Client: How does a small protein hold on to a surface where exposed hydrophobic side chains sit among lysines, arginines and backbone groups that need hydrogen-bond partners? That is the problem at this site on a thioredoxin-dependent peroxiredoxin from Bacteroidota.

The target is: MNTLKKGDKAPDFKVNDQDGNSINSEDYKGKKWIVFFYPKASTPGCTAEACNLRDNYEELQKQGYELVGVSADSEKRQKNFKEKYKLPFPLLADENKEVINAFGVWGPKKFMGREFDGIHRTTFVIDETGTIVRVIDKVKTKDHAAQILD

The starting minibinder, of 65 residues, is: REFLKRFSREEIREEAKYQLKENDADDVFDEFVEFFFAVGVISKDEEIEEVVEALRKYIKPDYFQ

The two are predicted to dock like this:
């Protein structure tokens, strides 16, 4: 698993959000932005993480950040997740794992004495030049905005 | 219930205890869901909420952060 690191350029991508709108990474050029990868929409940890970011969204915006969430969930599941919890940021339906693989967050997980592949919960903070300036791979789901703002 | 046909209550509790050393409780529930998809215990997204509720009943509260 070759997770992108501080100093790497954020990869180009074009993937639909929860409403079928094409989200192009080019639209973030000149902007600070945060992409957070979560394993599965509407599960307890993913909900806690997304809700924490929602509850702190005003402060994140005040600091100049745009926010985008990514998982391999369908557009329908992302839409249900966004609507149920009133999430104010787009959720990318990366079913083909284009963005997930480009950031290098798909890989082996050990659980119950077995290995299986999945999304490693990871957040990238990206500056106005498209450079990754922080990688948070030990996400505190109920305190994630504070990790980003630290 | 379906996961208890494949895994004992003690196996589930021991894995939860191990994972809680480095992860919060909600993240541990997410890992169980992913694992159950990977091994075929669940196959449809509609099963997620039932599985999480069942796991809450079988994992002792003192394992939560």
């Amino acid at each position: 698993m070759n997770t992108l690191k501080k100093g790497d350029k954020a990869p180009d991508f074009k993937v639909n959000d929860q409403d079928g709108n094409s989200i192009n990474s080019e639209d973030y050029k000149g902007k600070k932005w945060i992409v957070f990868f979560y394993p599965k929409a509407s599960t307890p940890g993913c909900t806690a993480e997304a809700c924490n970011l929602r509850d702190n969204y005003e402060e994140l915006q005040k600091q100049g950040y745009e926010l985008v969430g990514v998982s391999a969930d369908s557009e329908k599941r992302q839409k249900n997740f966004k609507e149920k919890y009133k999430l104010p940021f787009p959720l990318l339906a990366d079913e083909n794992k284009e963005v997930i693989n480009a950031f290098g967050v798909w890989g082996p997980k050990k659980f119950m004495g077995r290995e299986f592949d999945g999304i490693h919960r990871t957040t990238f903070v990206i500056d106005e030049t498209g450079t990754i300036v922080r990688v948070i791979d030990k996400v505190k789901t109920k305190d994630h905005a504070a990790q980003i703002l630290d | 219930r379906e996961f208890l046909k494949r895994f004992s209550r003690e196996e589930i509790r021991e894995e939860a205890k191990y994972q809680l050393k480095e992860n919060d409780a909600d993240d541990v529930f997410d890992e169980f869901v992913e694992f159950f998809f990977a091994v075929g215990v669940i196959s449809k997204d509609e099963e997620i909420e039932e599985v999480v509720e069942a796991l809450r009943k079988y994992i002792k509260p003192d394992y939560f952060q």

Consultant: It has to cover the oily patches without stranding the polar groups. Every structure and outcome here is a computational prediction, and none comes from an assay.

The binder's third helix makes most of the contacts. Its F32 and F35 meet a target strand patch formed by F111, M112 and F116. Its D30 hydrogen-bonds to target T43 and the backbone of G45 and C46, and forms a salt bridge with R121. Binder F29 and V52 lie against target P44.

Client: If F7H and F32M were the only differences from that design, our parent sequence for now, would binding stay the same?

Consultant: No, it is predicted to fall sharply. Loop residue F7 rests on target M112, whereas histidine finds no steady partner. M32 still touches target F111, but binder Q19 leaves that ring, E15 loses its hydrogen bond to target M112, and D27 its salt bridge to target R121. The two phenylalanines may brace this region, though their effects cannot be separated.

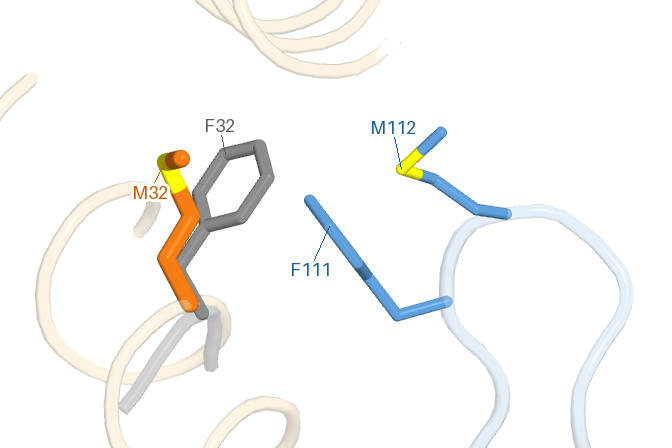
F32M beside target F111 and M112, with the old side chain gray, the new one orange and target residues blue. These views use one predicted model apiece and draw its polar contacts as dashes; only those that persist from model to model count as bonds in the text.

Client: Is a candidate with E15S, D30T and E31Y expected to keep, gain or lose binding?

Consultant: Likely to keep it. In helix 2, S15 still touches target M112 but gives up the backbone hydrogen bond and the F111 contact. T30 keeps hydrogen bonds to target T43 and G45, losing C46 and R121. Y31 trades a salt bridge with target K109 for packing against K109, F111 and F116. Gains may offset losses, and the parent sequence stays.

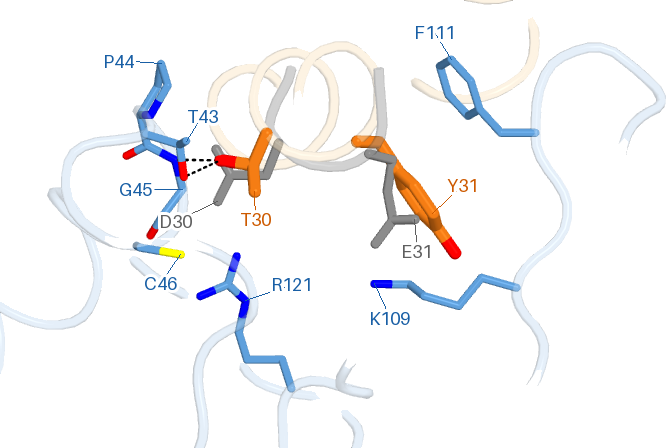
D30T and E31Y among target T43, G45, C46, K109, F111 and R121.

Client: Is binding preserved with F29R and I48N?

Consultant: No, predicted binding is greatly reduced. R29 only grazes target P44, which the phenyl ring covers in the parent sequence. In helix 4, N48 swaps packing against target K40 for a hydrogen bond to the A41 backbone. Binder D45 also loses its salt bridge to target K40, and D26 its backbone bond to target G45. The new polar contact seems a poor exchange.

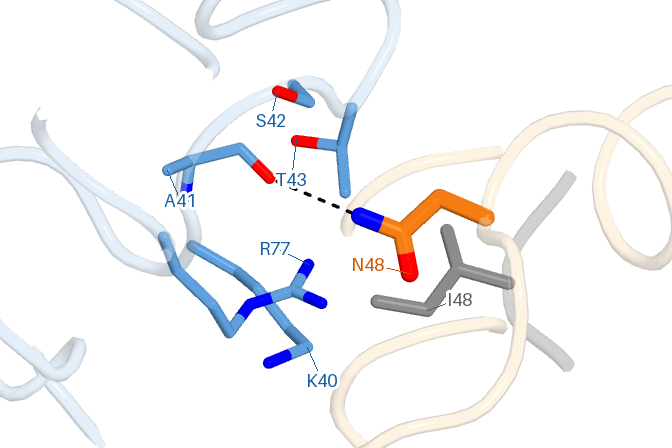
I48N near target K40, A41 and T43.

Client: My colleague thinks F35Y, I48T and V52A together bind more poorly than the parent sequence. Is that true?

Consultant: Yes, the predictions back your colleague by a wide margin. Y35 keeps the same neighbours, T48 shifts from target K40 to T43, and A52 still meets target P44. Binder E22 even gains a salt bridge to target K138. These contacts explain little, but smaller helix 4 side chains may pack loosely, or the tyrosine hydroxyl may be costly to bury.

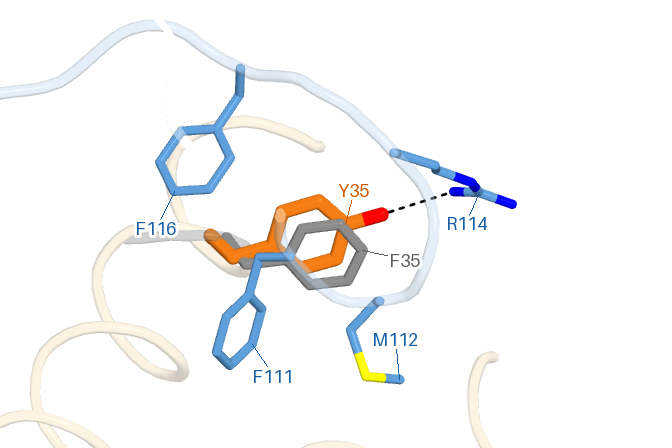
F35Y against target F111, M112, R114 and F116.

Client: Say whether F29Q raises binding.

Consultant: It doesn't; computed binding is flat, and the parent sequence stands. Glutamine lies against target P44 as phenylalanine does, which suggests that this contact needs no aromatic ring.

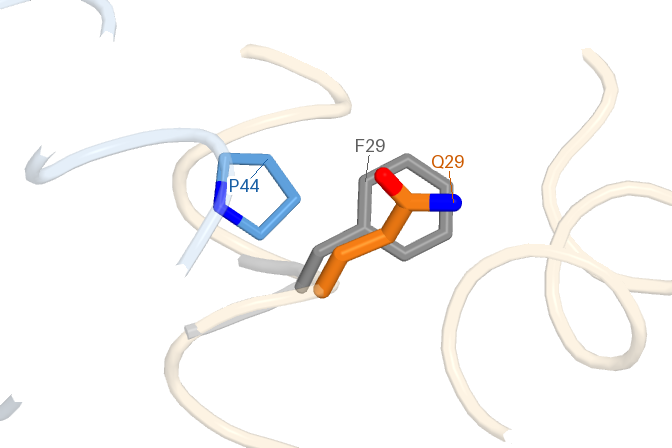
F29Q beside target P44.

Client: If D30Q and F32T were the only differences, would binding remain the same?

Consultant: No, it is expected to decrease. Q30 keeps the hydrogen bonds to target T43, G45 and C46 but has no charge to pair with R121. T32 offers target F111 a smaller surface. Elsewhere, binder F7, I12 and S43 gain contacts while Q19, D26 and D27 lose some, including D27's own bridge to target R121. Either the missing charge or the missing ring could be responsible.

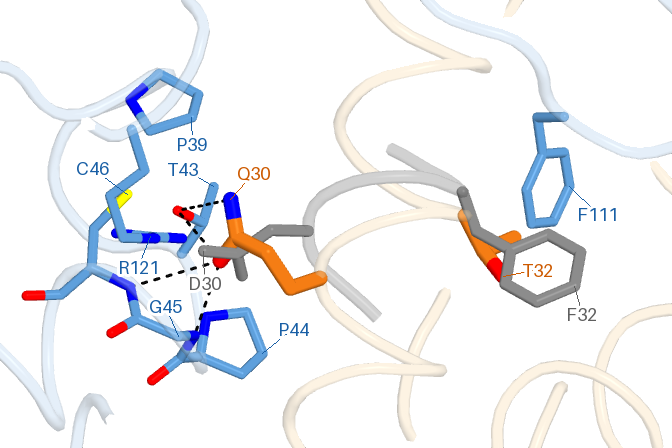
D30Q and F32T with target T43, G45, C46, F111 and R121.

Client: Should K57E keep, gain or lose binding?

Consultant: It is predicted to keep it. Neither side chain at this helix 4 position holds on to the target, which may be why reversing the charge is tolerated. Binder F7 picks up a contact with target R114, but the mutation is not adopted.

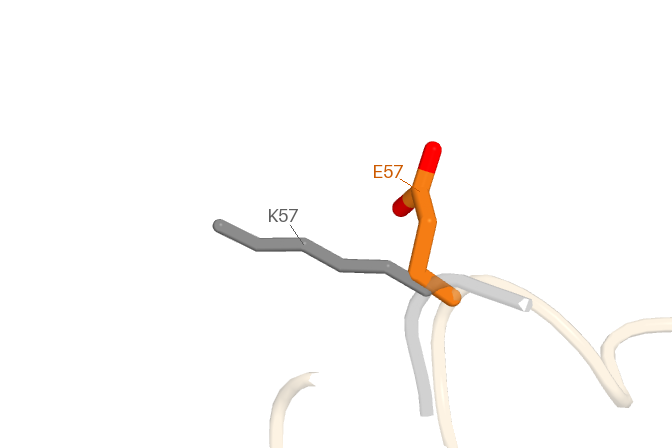
K57E, with no target residue close enough to draw.

Client: Does a candidate with E11L and D30L preserve binding?

Consultant: No, modelled binding is reduced. In helix 2, L11 settles against target M112, which glutamate only brushes. L30 touches target P39, T43 and C46 but cannot make aspartate's hydrogen bonds or salt bridge. Covering polar groups without satisfying them is a plausible cost, though neither mutation is isolated.

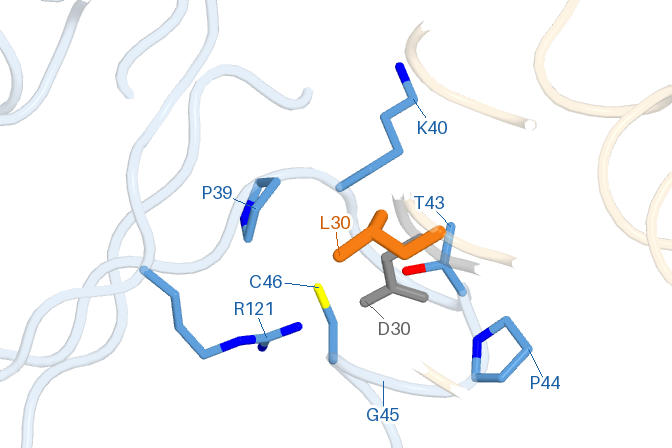
D30L among target P39, T43, G45, C46 and R121.

Client: Is my colleague right that V52D weakens binding?

Consultant: Yes, according to the prediction. D52 still meets target P44, but puts a carboxylate against a nonpolar ring, probably at the price of shedding water. Binder D26 also loses its backbone bond to target G45, and E34 its contact with target P39.

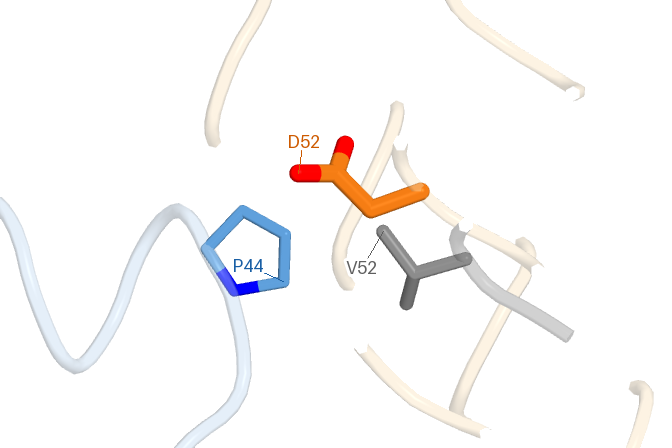
V52D beside target P44.

Client: Tell me whether F32D with E34Q raises binding.

Consultant: It doesn't; it lowers predicted binding severely. In the parent sequence, F32 leans on target F111, while E34 touches target P39 and F116 and pairs with K109. This candidate cannot be placed reliably on the target, so its contacts are unknown. A charge beside the hydrophobic patch is one possible cause.

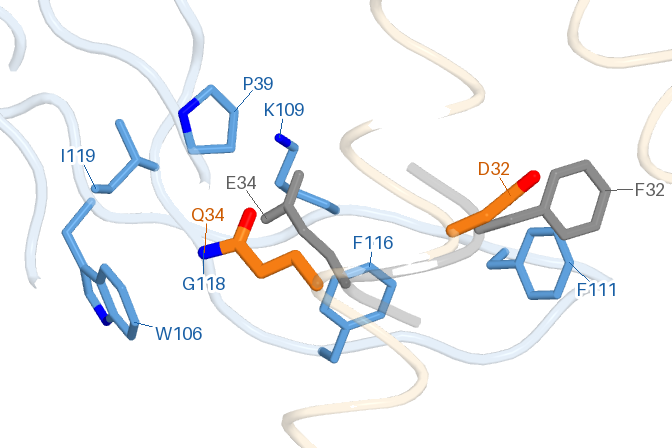
E34Q and F32D with target P39, K109, F111, F116 and I119.

Client: With only F32L, F35Y and E49D changed, would binding stay the same?

Consultant: No, it is predicted to drop steeply. L32 keeps target F111, but Y35 loses target M112. In helix 4, the shorter D49 scarcely reaches target K84, the salt-bridge partner of E49. Binder Q19, D26 and E34 lose contacts too. Both candidates carrying F35Y fare badly, which casts suspicion on the hydroxyl without proving the case.

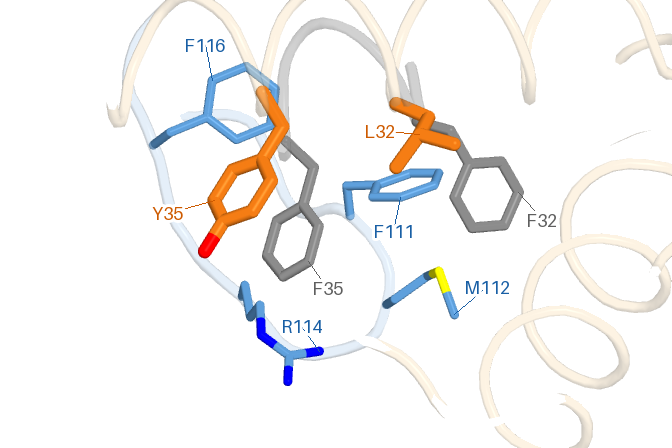
F35Y and F32L against target F111, M112, R114 and F116.

Client: Would F35H alone keep, gain or lose binding?

Consultant: It is expected to lose binding. Histidine retains target F111 and F116 but lets go of M112 and R114, and binder E34 slips off target P39. The smaller, more polar ring apparently covers this patch less well than phenylalanine.

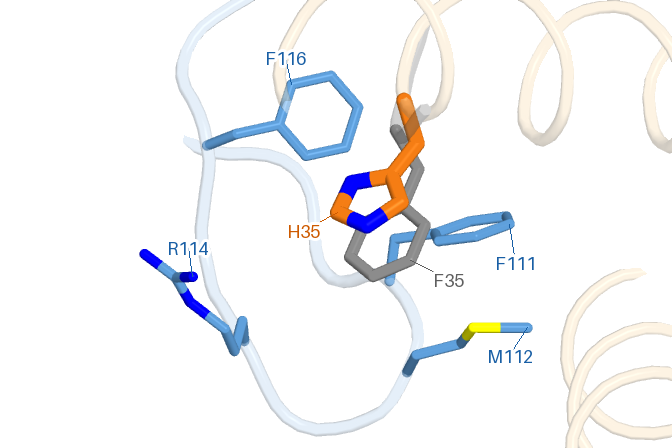
F35H with target F111, M112, R114 and F116.

Client: Is binding preserved with E2D?

Consultant: Yes, essentially preserved in the model. This helix 1 residue stays acidic and has no lasting target contact in either form. The starting design remains the parent sequence.

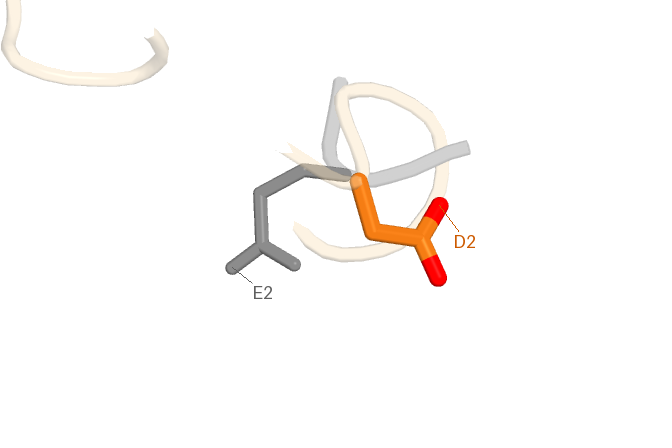
E2D, with no target residue near enough to show.

Client: My colleague expects V52L to bind more poorly. What is your opinion?

Consultant: It is predicted to bind more strongly, and becomes the parent sequence. Leucine meets target P44 as valine does, and its extra carbon may fill the space better. A preference for nonpolar bulk would also fit the loss with aspartate. Binder E34 gains a hydrogen bond to the backbone of target I119, while E49 loses its bridge to target K84.

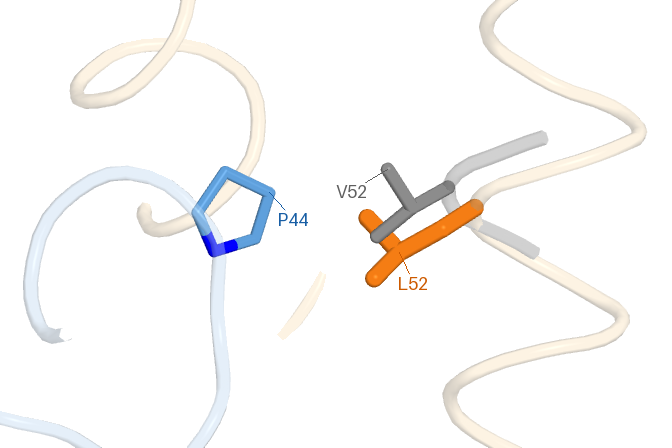
V52L beside target P44.

Client: Say whether adding I12R and D45E raises binding.

Consultant: It doesn't; computed binding falls greatly, and neither is kept. In the parent sequence, I12 in helix 2 just brushes target M112, and D45 in helix 4 bridges target K40 and R77. No trustworthy bound arrangement emerges for the candidate, so contacts cannot tell us whether the new charge or the longer acid is at fault.

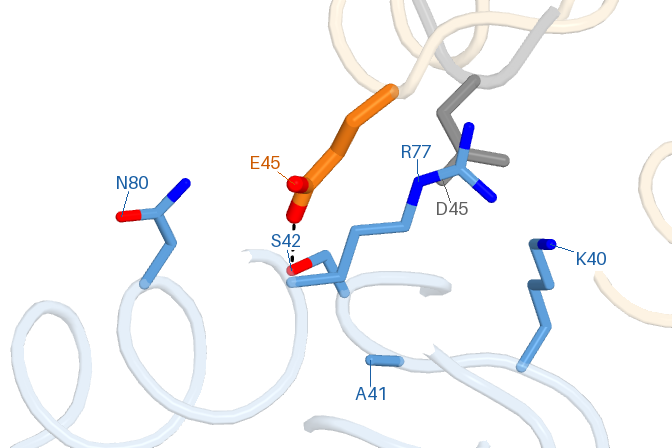
D45E near target K40, R77 and N80.

Client: If F29Q, E34Q and S43K were the only differences from the parent sequence, would binding remain the same?

Consultant: No, it is predicted to increase, and all three are carried forward. Q29 keeps target P44. Q34 gives up the salt bridge to target K109 yet still lies against P39, K109 and F116 and bonds to the I119 backbone. Binder loop position 43 has no steady contact before or after. A neutral amide may be easier to bury than a carboxylate, but no new contact explains the gain, and no single mutation can take the credit. Since E34Q is tolerated here, F32D looks the likelier culprit in their earlier pairing.

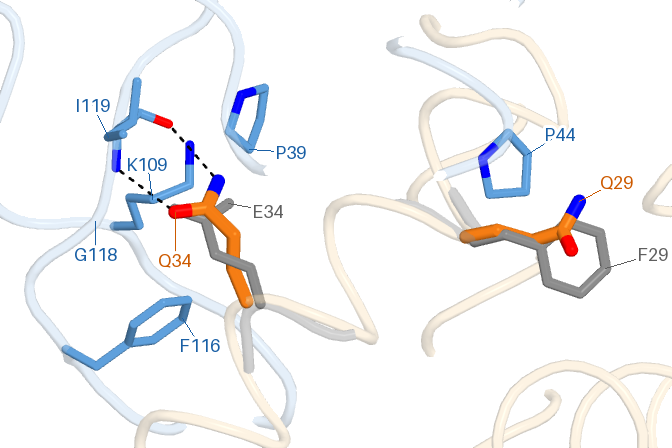
E34Q and F29Q with target P39, P44, K109, F116 and I119.

Client: Is a candidate adding D26G and K60G likely to keep, gain or lose binding?

Consultant: It is expected to gain, and becomes the parent sequence. In helix 3, G26 keeps the backbone hydrogen bond with target G45 while shedding aspartate's contact with P44 and salt bridge to K142. Loop position 60 stays without a target partner, and binder F7 leaves target R114. Lost contacts do not explain an improvement. Glycine may let the backbone settle more comfortably, but either mutation could be responsible.

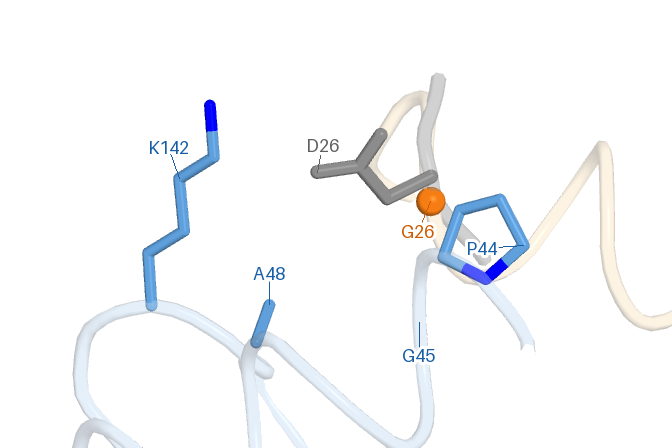
D26G near target P44, G45 and K142.

Client: Does N23Q preserve binding?

Consultant: Yes, predicted binding is about the same, so the parent sequence stays. Neither amide at this loop position engages the target steadily.

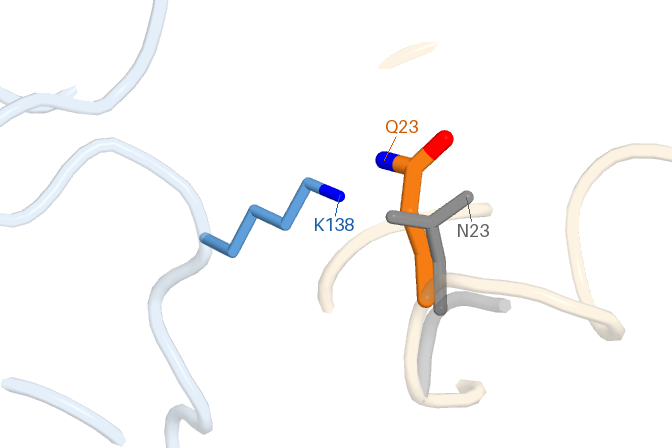
N23Q near target K138.

Client: Is it true, as my colleague thinks, that F3L binds more poorly?

Consultant: Yes, far more poorly in the prediction, so F3 stays. Neither residue has a stable target contact, and the interface offers no explanation. This helix 1 ring may support the binder's own fold.

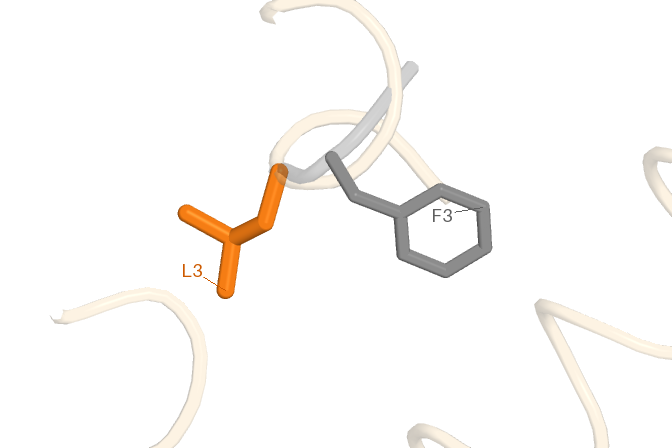
F3L, with no target residue close enough to draw.

Client: Which design comes out best overall?

Consultant: The one carrying D26G, F29Q, E34Q, S43K, V52L and K60G. It is predicted to bind far better than the start, with a confidently modelled interface.

Its sequence is: REFLKRFSREEIREEAKYQLKENDAGDVQDEFVQFFFAVGVIKKDEEIEEVLEALRKYIGPDYFQ

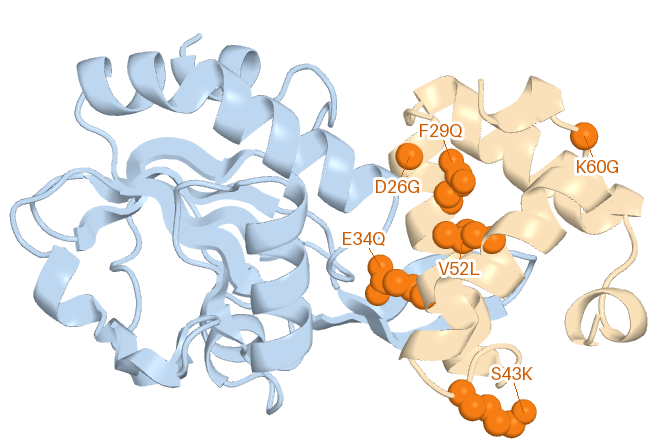
The whole final complex, with the target pale blue, the binder pale orange and side chains that differ from the start as orange spheres.

Client: So what does this target want from a binder?

Consultant: The predictions favor phenylalanines at binder positions 32 and 35 over the target's F111, M112 and F116 patch, supported by binder F7, E15 and Q19. The evidence is most direct at 35. Against target P44 they favor leucine at 52, while 29 can be phenylalanine or glutamine.

Among the polar contacts, they favor a hydrogen-bonding side chain at 30, where aspartate engages target T43, G45, C46 and R121, and threonine is tolerated alongside other mutations. The best design also uses Q34 and G26 to reach the target backbone, and keeps D45 and I48 against target K40. Not every salt bridge appears necessary, since several disappear as predicted binding improves.

The predictions argue against aspartate at 52, histidine at 35 and leucine at 3, even though position 3 lies off the interface. Less certainly, because these mutations come in groups, they disfavor tyrosine at 35, leucine at 30, and polar side chains at 32 or 48.